# Shaping a minibinder against a DUF1638 protein

Our starting design was a 75-residue minibinder that rested its first and third helices against the target, a DUF1638 domain-containing protein from Rhodobacterales.

The target's sequence: MTTDATLTDTGMTPAGEGRVLLIACGALAREILAIKAANGLDHLDLKCLPAILHNHPERIVPAVRDAVETYRDAYDQLFVVYADCGTGGQLQTACAAMGVEMVAGPHCYSFFEGNEVFAARDEMTAFYLTDFLVRQFDAFVWKPLGLDRHPDLRDMYFGNYEKLVYQAQTDDPALTQKAQACAKQLGLSFERRFTGYGDLTPALTAIP

The starting binder: DKSRKKAIKVVKLQAKVKKIIKVTKDKDKIKKTLEKGLEELPDIRFDDDGDDDDGPYIFLYNLYFKFQNLLQRLQ

All the structures and binding outcomes you will meet here were predicted by a model, and none was measured.

The binder's third helix supplied most of the contacts. Its Ile58 and Phe59 lay against a hydrophobic patch that included the target's Phe140, Tyr157 and Phe158, while its Asn62 and Lys66 hydrogen-bonded to a target strand at Tyr128 and Ala126. Alongside, the first helix leaned on the target's Met156. This design was our initial baseline, meaning the best so far, on which each round was built.

## Round 1: K18R and I21H

We tried K18R with I21H in the first helix, and predicted binding held about steady. Lys18 had rested on the target's Thr125, whereas arginine reached over to hydrogen-bond with the backbone of its Asn160. His21, like the isoleucine before it, only grazed the target. Even with a new hydrogen bond, the pair did not displace the baseline.

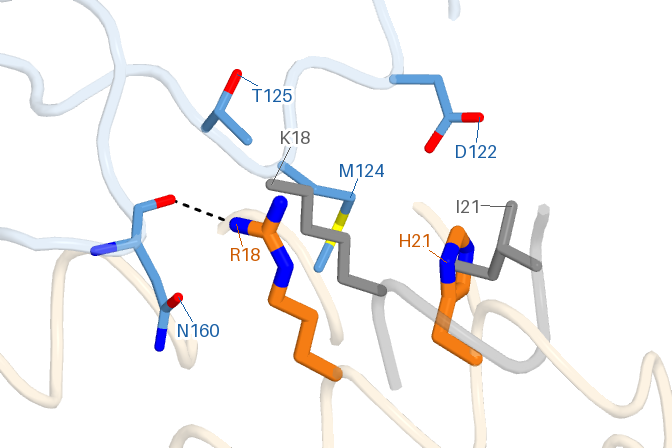
K18R and I21H near the target's Asp122, Met124, Thr125 and Asn160, with old side chains gray, new ones orange and target residues blue. Dashes in these pictures mark polar contacts in a single prediction; the text follows the consensus of the predictions, so the two can differ.

## Round 2: D54A and K66I

Applied to the baseline, D54A with K66I was roughly neutral for modelled binding. In the binder's loop, Ala54 gave up a salt bridge to the target's Arg149. In the third helix, Ile66 kept nonpolar contact with the target's Met124 and Tyr128 but lost the bond to Ala126. The binder shifted and its Asn62 took up that bond, perhaps compensating. We kept the baseline.

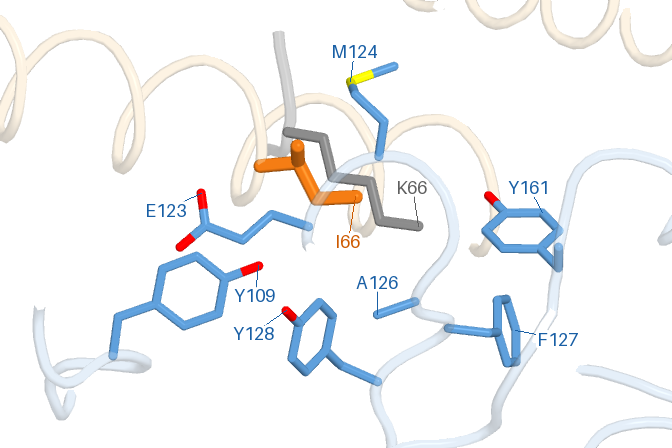
K66I beside the target's Glu123, Met124, Ala126 and Tyr128.

## Round 3: R4I and Y64M

The variant carrying R4I and Y64M had far higher predicted affinity than the baseline. Look at what it surrendered. Arg4, in the first helix, had formed a salt bridge with the target's Asp152, and Tyr64, in the third, a hydrogen bond with its Asp84. Ile4 merely brushed the target, and Met64 had no lasting contact.

The binder repositioned, however, bringing its Gln14 against the target's Met124 and its Lys18 into a salt bridge with Glu162. That new seating may explain the gain, though neither mutation can be credited alone. This became the baseline.

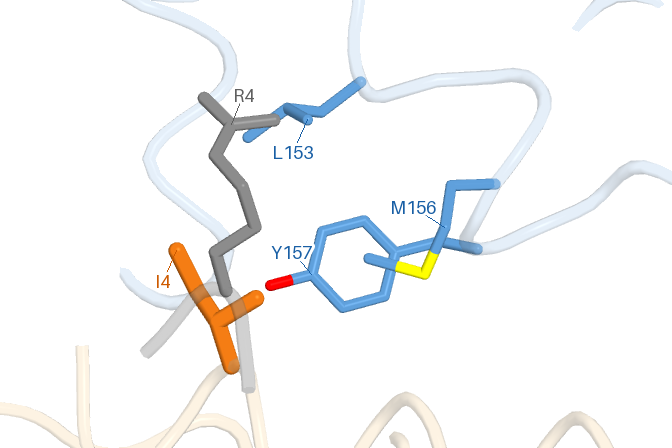
R4I near the target's Leu153, Met156 and Tyr157, with the old binder laid onto the new pose.

## Round 4: R73P

We tried R73P, late in the third helix, and binding fell sharply in the model. Arg73 had made a salt bridge with the target's Asp122; proline made no stable contact, and the binder moved. Proline lacks both the charge and the backbone NH that a helix uses, so either loss could have mattered. We discarded it.

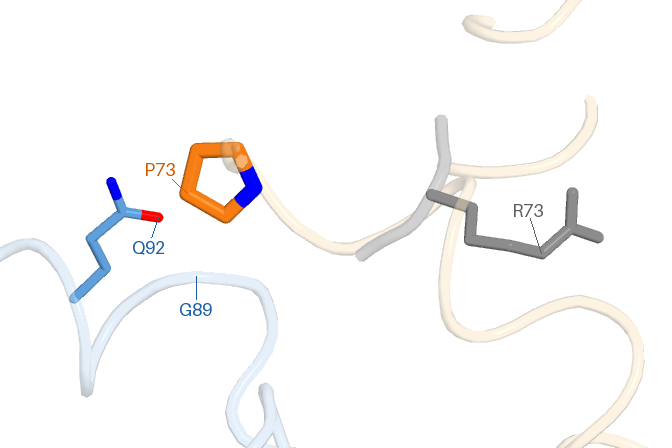
R73P with the target's Gly89 and Gln92, the old binder laid onto the new pose.

## Round 5: A7W

On the same baseline, A7W disfavored predicted binding. Ala7, in the first helix, had touched the target's Tyr157. Tryptophan added Leu145, Phe158 and a hydrogen bond to the Tyr157 backbone. Yet the binder's Gln14, Lys18 and Ile58 each lost a contact, suggesting that the broad, rigid ring fitted at its neighbors' expense. Alanine stayed.

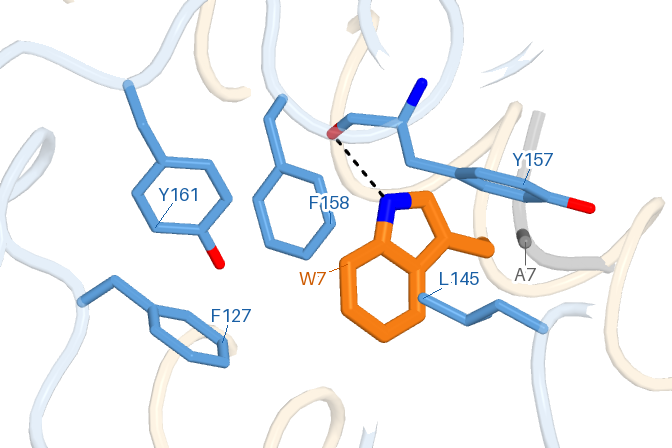
A7W beside the target's Leu145, Tyr157 and Phe158.

## Round 6: Y57F

The Y57F variant about matched the baseline in computed affinity. At the start of the third helix, either ring sat against the target's Asn55 and Pro57, so the hydroxyl appeared dispensable. The baseline kept its tyrosine.

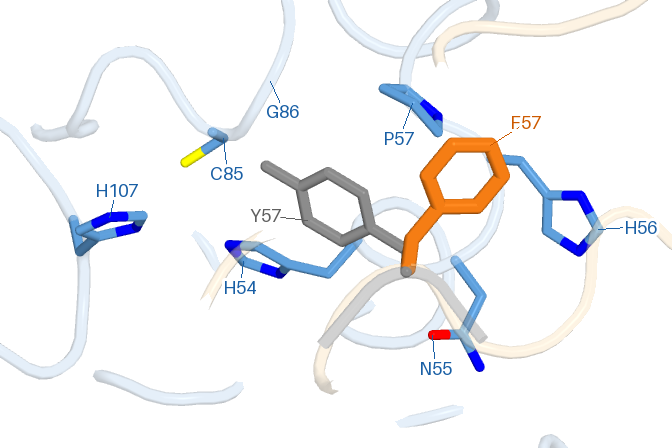
Y57F near the target's Asn55, His56 and Pro57.

## Round 7: K66Q

We tried K66Q, and predicted binding dropped. The binder's Lys66 had hydrogen-bonded to the backbone of the target's Glu123 and Ala126, and glutamine kept only the Ala126 bond. But remember that isoleucine, with no side-chain hydrogen bonds, had been tolerated alongside D54A. Nonpolar surface, which glutamine offers less of, may therefore matter here too. We stayed with lysine.

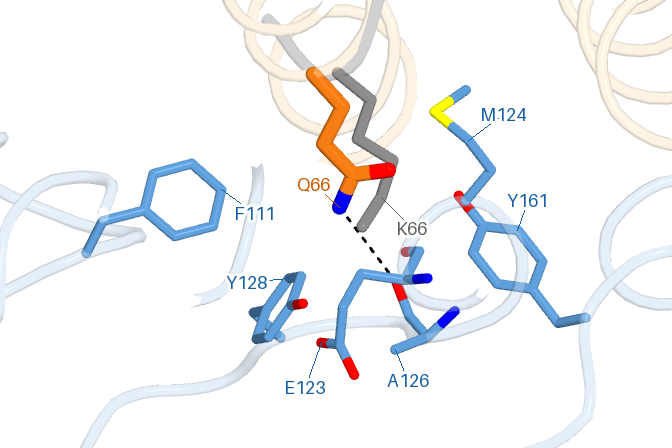
K66Q beside the target's Glu123, Met124 and Ala126.

## Round 8: D54K and F67P

Applied together, D54K and F67P strongly disfavored modelled binding, and the model could not place the binder reliably. Asp54 had only skimmed the target's His56 and Pro144, while Phe67 had rested on its Met124. A proline in the middle of the third helix was the natural suspect, but the loop's charge reversal was not tested separately. Both were dropped.

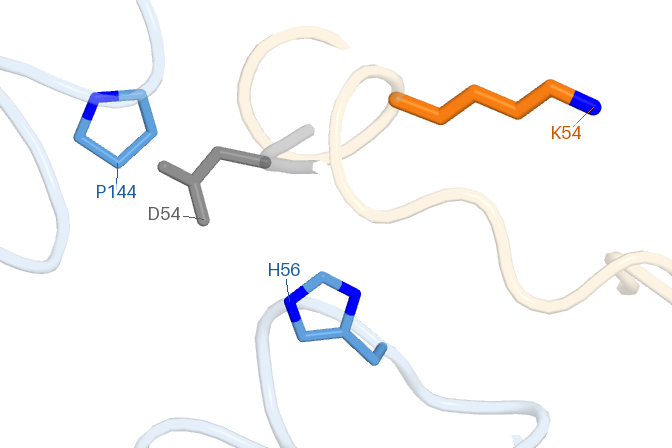
D54K near the target's His56 and Pro144, with the variant laid onto the earlier design's pose.

## Round 9: P42Q

The P42Q variant showed higher predicted affinity than the baseline. Pro42, in the second helix, had no persistent target contact, and glutamine only grazed the target's Gly88, so local contacts explain little. Removing proline may have relaxed the helix. The binder settled differently, its Ser3 bonding to the backbone of the target's Pro144 and its Val11 meeting Met156, although its Lys18 lost the salt bridge. We carried P42Q forward.

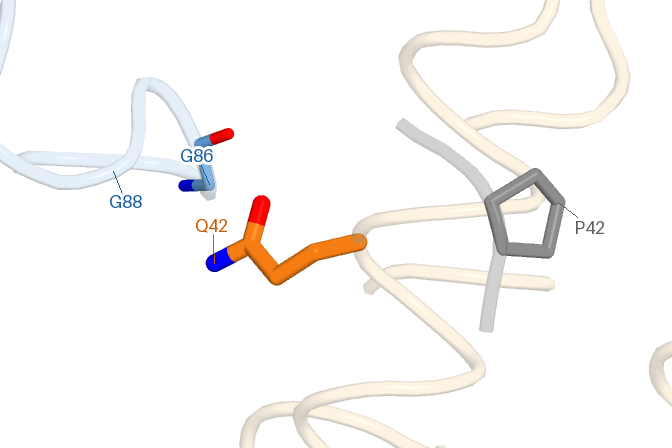
P42Q near the target's Gly86 and Gly88, with the old binder laid onto the new pose.

## Round 10: G55P and N62K

We tried G55P with N62K, and binding fell steeply in the prediction. Gly55, in the loop, had made a backbone hydrogen bond with the target's Asn55, which proline lost. In the third helix, Lys62 preserved asparagine's bond to the target's Tyr128 and added one to Tyr109. The binder shifted, pulling its Phe59 off the target's Leu145. A stiffened loop or a longer side chain at the strand could each have been responsible. The baseline stood.

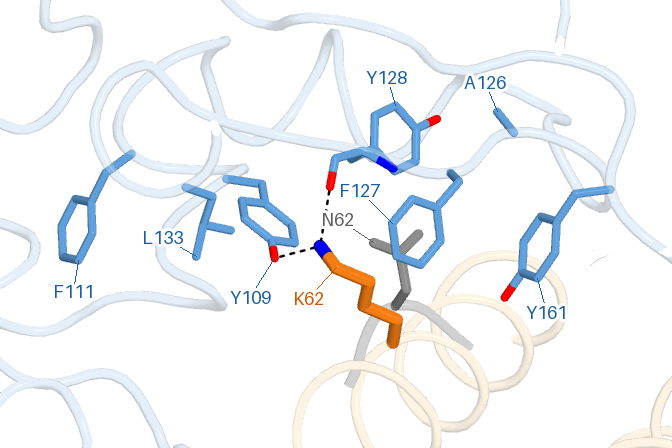
N62K among the target's Tyr109, Phe127 and Tyr128.

## Round 11: G55Y and K66I

Introduced into the baseline, G55Y with K66I left expected binding about the same. Tyr55 traded glycine's backbone bond for contact with the target's Pro57, so that bond did not seem essential. Ile66 lay against the target's Glu123 and Met124, and once again the binder's Asn62 picked up the bond to Ala126. Neither mutation was kept.

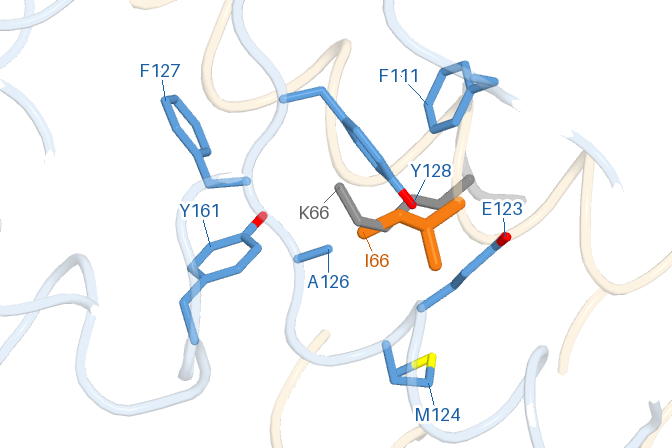
K66I near the target's Glu123, Met124, Ala126 and Tyr128.

## Round 12: F59V

The F59V variant had much lower predicted affinity than the baseline. From the third helix, Phe59 had spanned the target's Leu145, Tyr157 and Phe158, whereas valine reached only Leu145. This single mutation suggested that being hydrophobic was not enough: the patch called for a large ring. Phenylalanine remained.

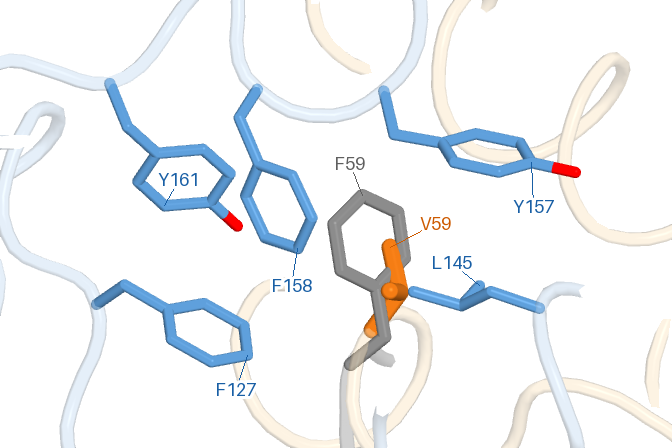
F59V facing the target's Leu145, Tyr157 and Phe158.

## Round 13: D54N and L74F

We tried D54N with L74F, and modelled binding hardly moved. In the loop, Asn54 turned a glancing contact into a hydrogen bond with the target's His56. At the end of the third helix, Phe74 lost leucine's contact with the target's Phe118. These effects may have cancelled, or both may have been minor. The baseline was unchanged.

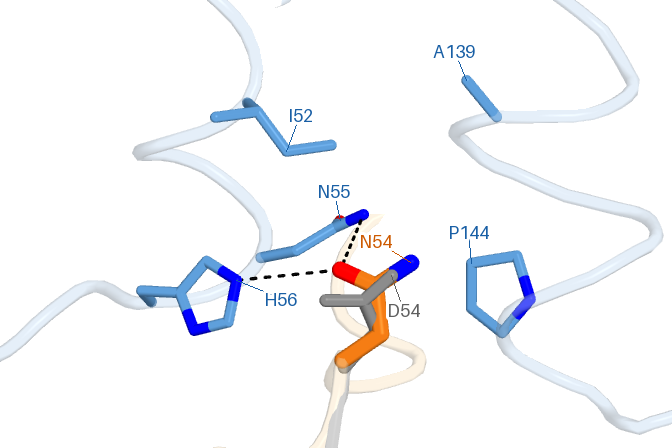
D54N near the target's Asn55, His56 and Pro144.

## Round 14: P56R and L74Y

Applied to the baseline, P56R with L74Y weighed heavily against predicted binding. Pro56, just before the third helix, had lightly touched the target's Pro144 and Leu145. Arginine pressed against Leu145 and hydrogen-bonded to Tyr157, while the binder's Ser3, Ile4 and Val11 lost contacts. Tyr74 left the target's Phe118, as phenylalanine had without evident harm. That pointed tentatively to position 56, where proline may shape the loop. We kept neither.

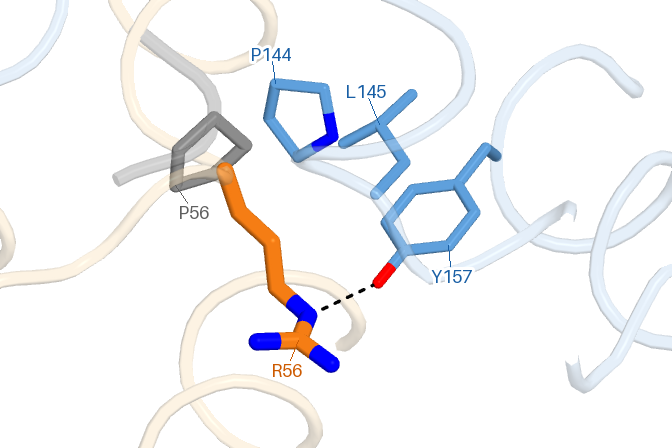
P56R beside the target's Pro144, Leu145 and Tyr157.

## Round 15: A7K and R45H

The variant with A7K and R45H exceeded the baseline in predicted affinity. Lys7 kept alanine's contact with the target's Tyr157, added Leu145 and hydrogen-bonded to that residue's backbone. Its slender, flexible chain may have fitted where tryptophan was awkward. In the loop, His45 abandoned arginine's contacts with the target's Pro57 and Gly86, and the binder's Asp47 came near the like-charged Glu58. We could not separate the two mutations' contributions, and both were kept.

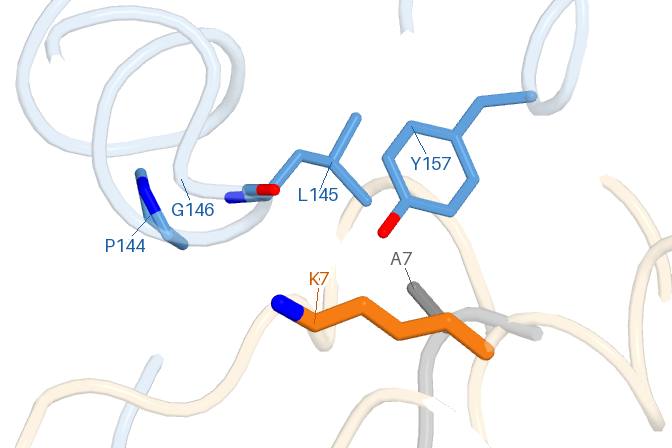
A7K beside the target's Pro144, Leu145, Gly146 and Tyr157.

## The design with R4I, A7K, P42Q, R45H and Y64M

That last variant was the best overall, with a confidently modelled interface and far stronger predicted binding than the starting design.

Its sequence: DKSIKKKIKVVKLQAKVKKIIKVTKDKDKIKKTLEKGLEELQDIHFDDDGDDDDGPYIFLYNLMFKFQNLLQRLQ

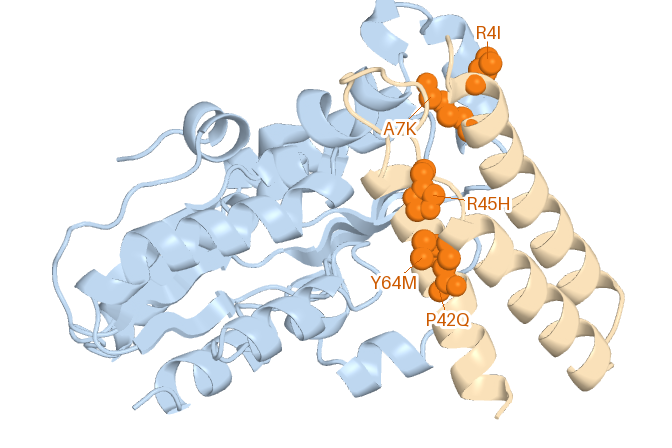
The whole final complex, with the target pale blue, the binder pale orange and side chains that differ from the start as orange spheres.

So what does this target want? The predictions favor an intact third helix, with a large aromatic at binder position 59 against the target's Leu145, Tyr157 and Phe158. They favor retaining Asn62 and Lys66 along the target's strand, and Arg73 near the helix's end. Isoleucine at 66 was tolerated in paired mutations, and either ring served at 57. The binder's Ile58, Tyr61 and Phe65 also carried the interface, but were never varied.

Elsewhere, the predictions favor glutamine over proline at binder position 42, Ile4 together with Met64, and Lys7 together with His45. They argue against proline in the third helix, a small side chain at 59, glutamine at 66 and tryptophan at 7, and less certainly against proline at 55, lysine at 62 or arginine at 56. Above all, they favor judging a mutation by how the whole binder sits, because extra contacts at one position often came with losses at others.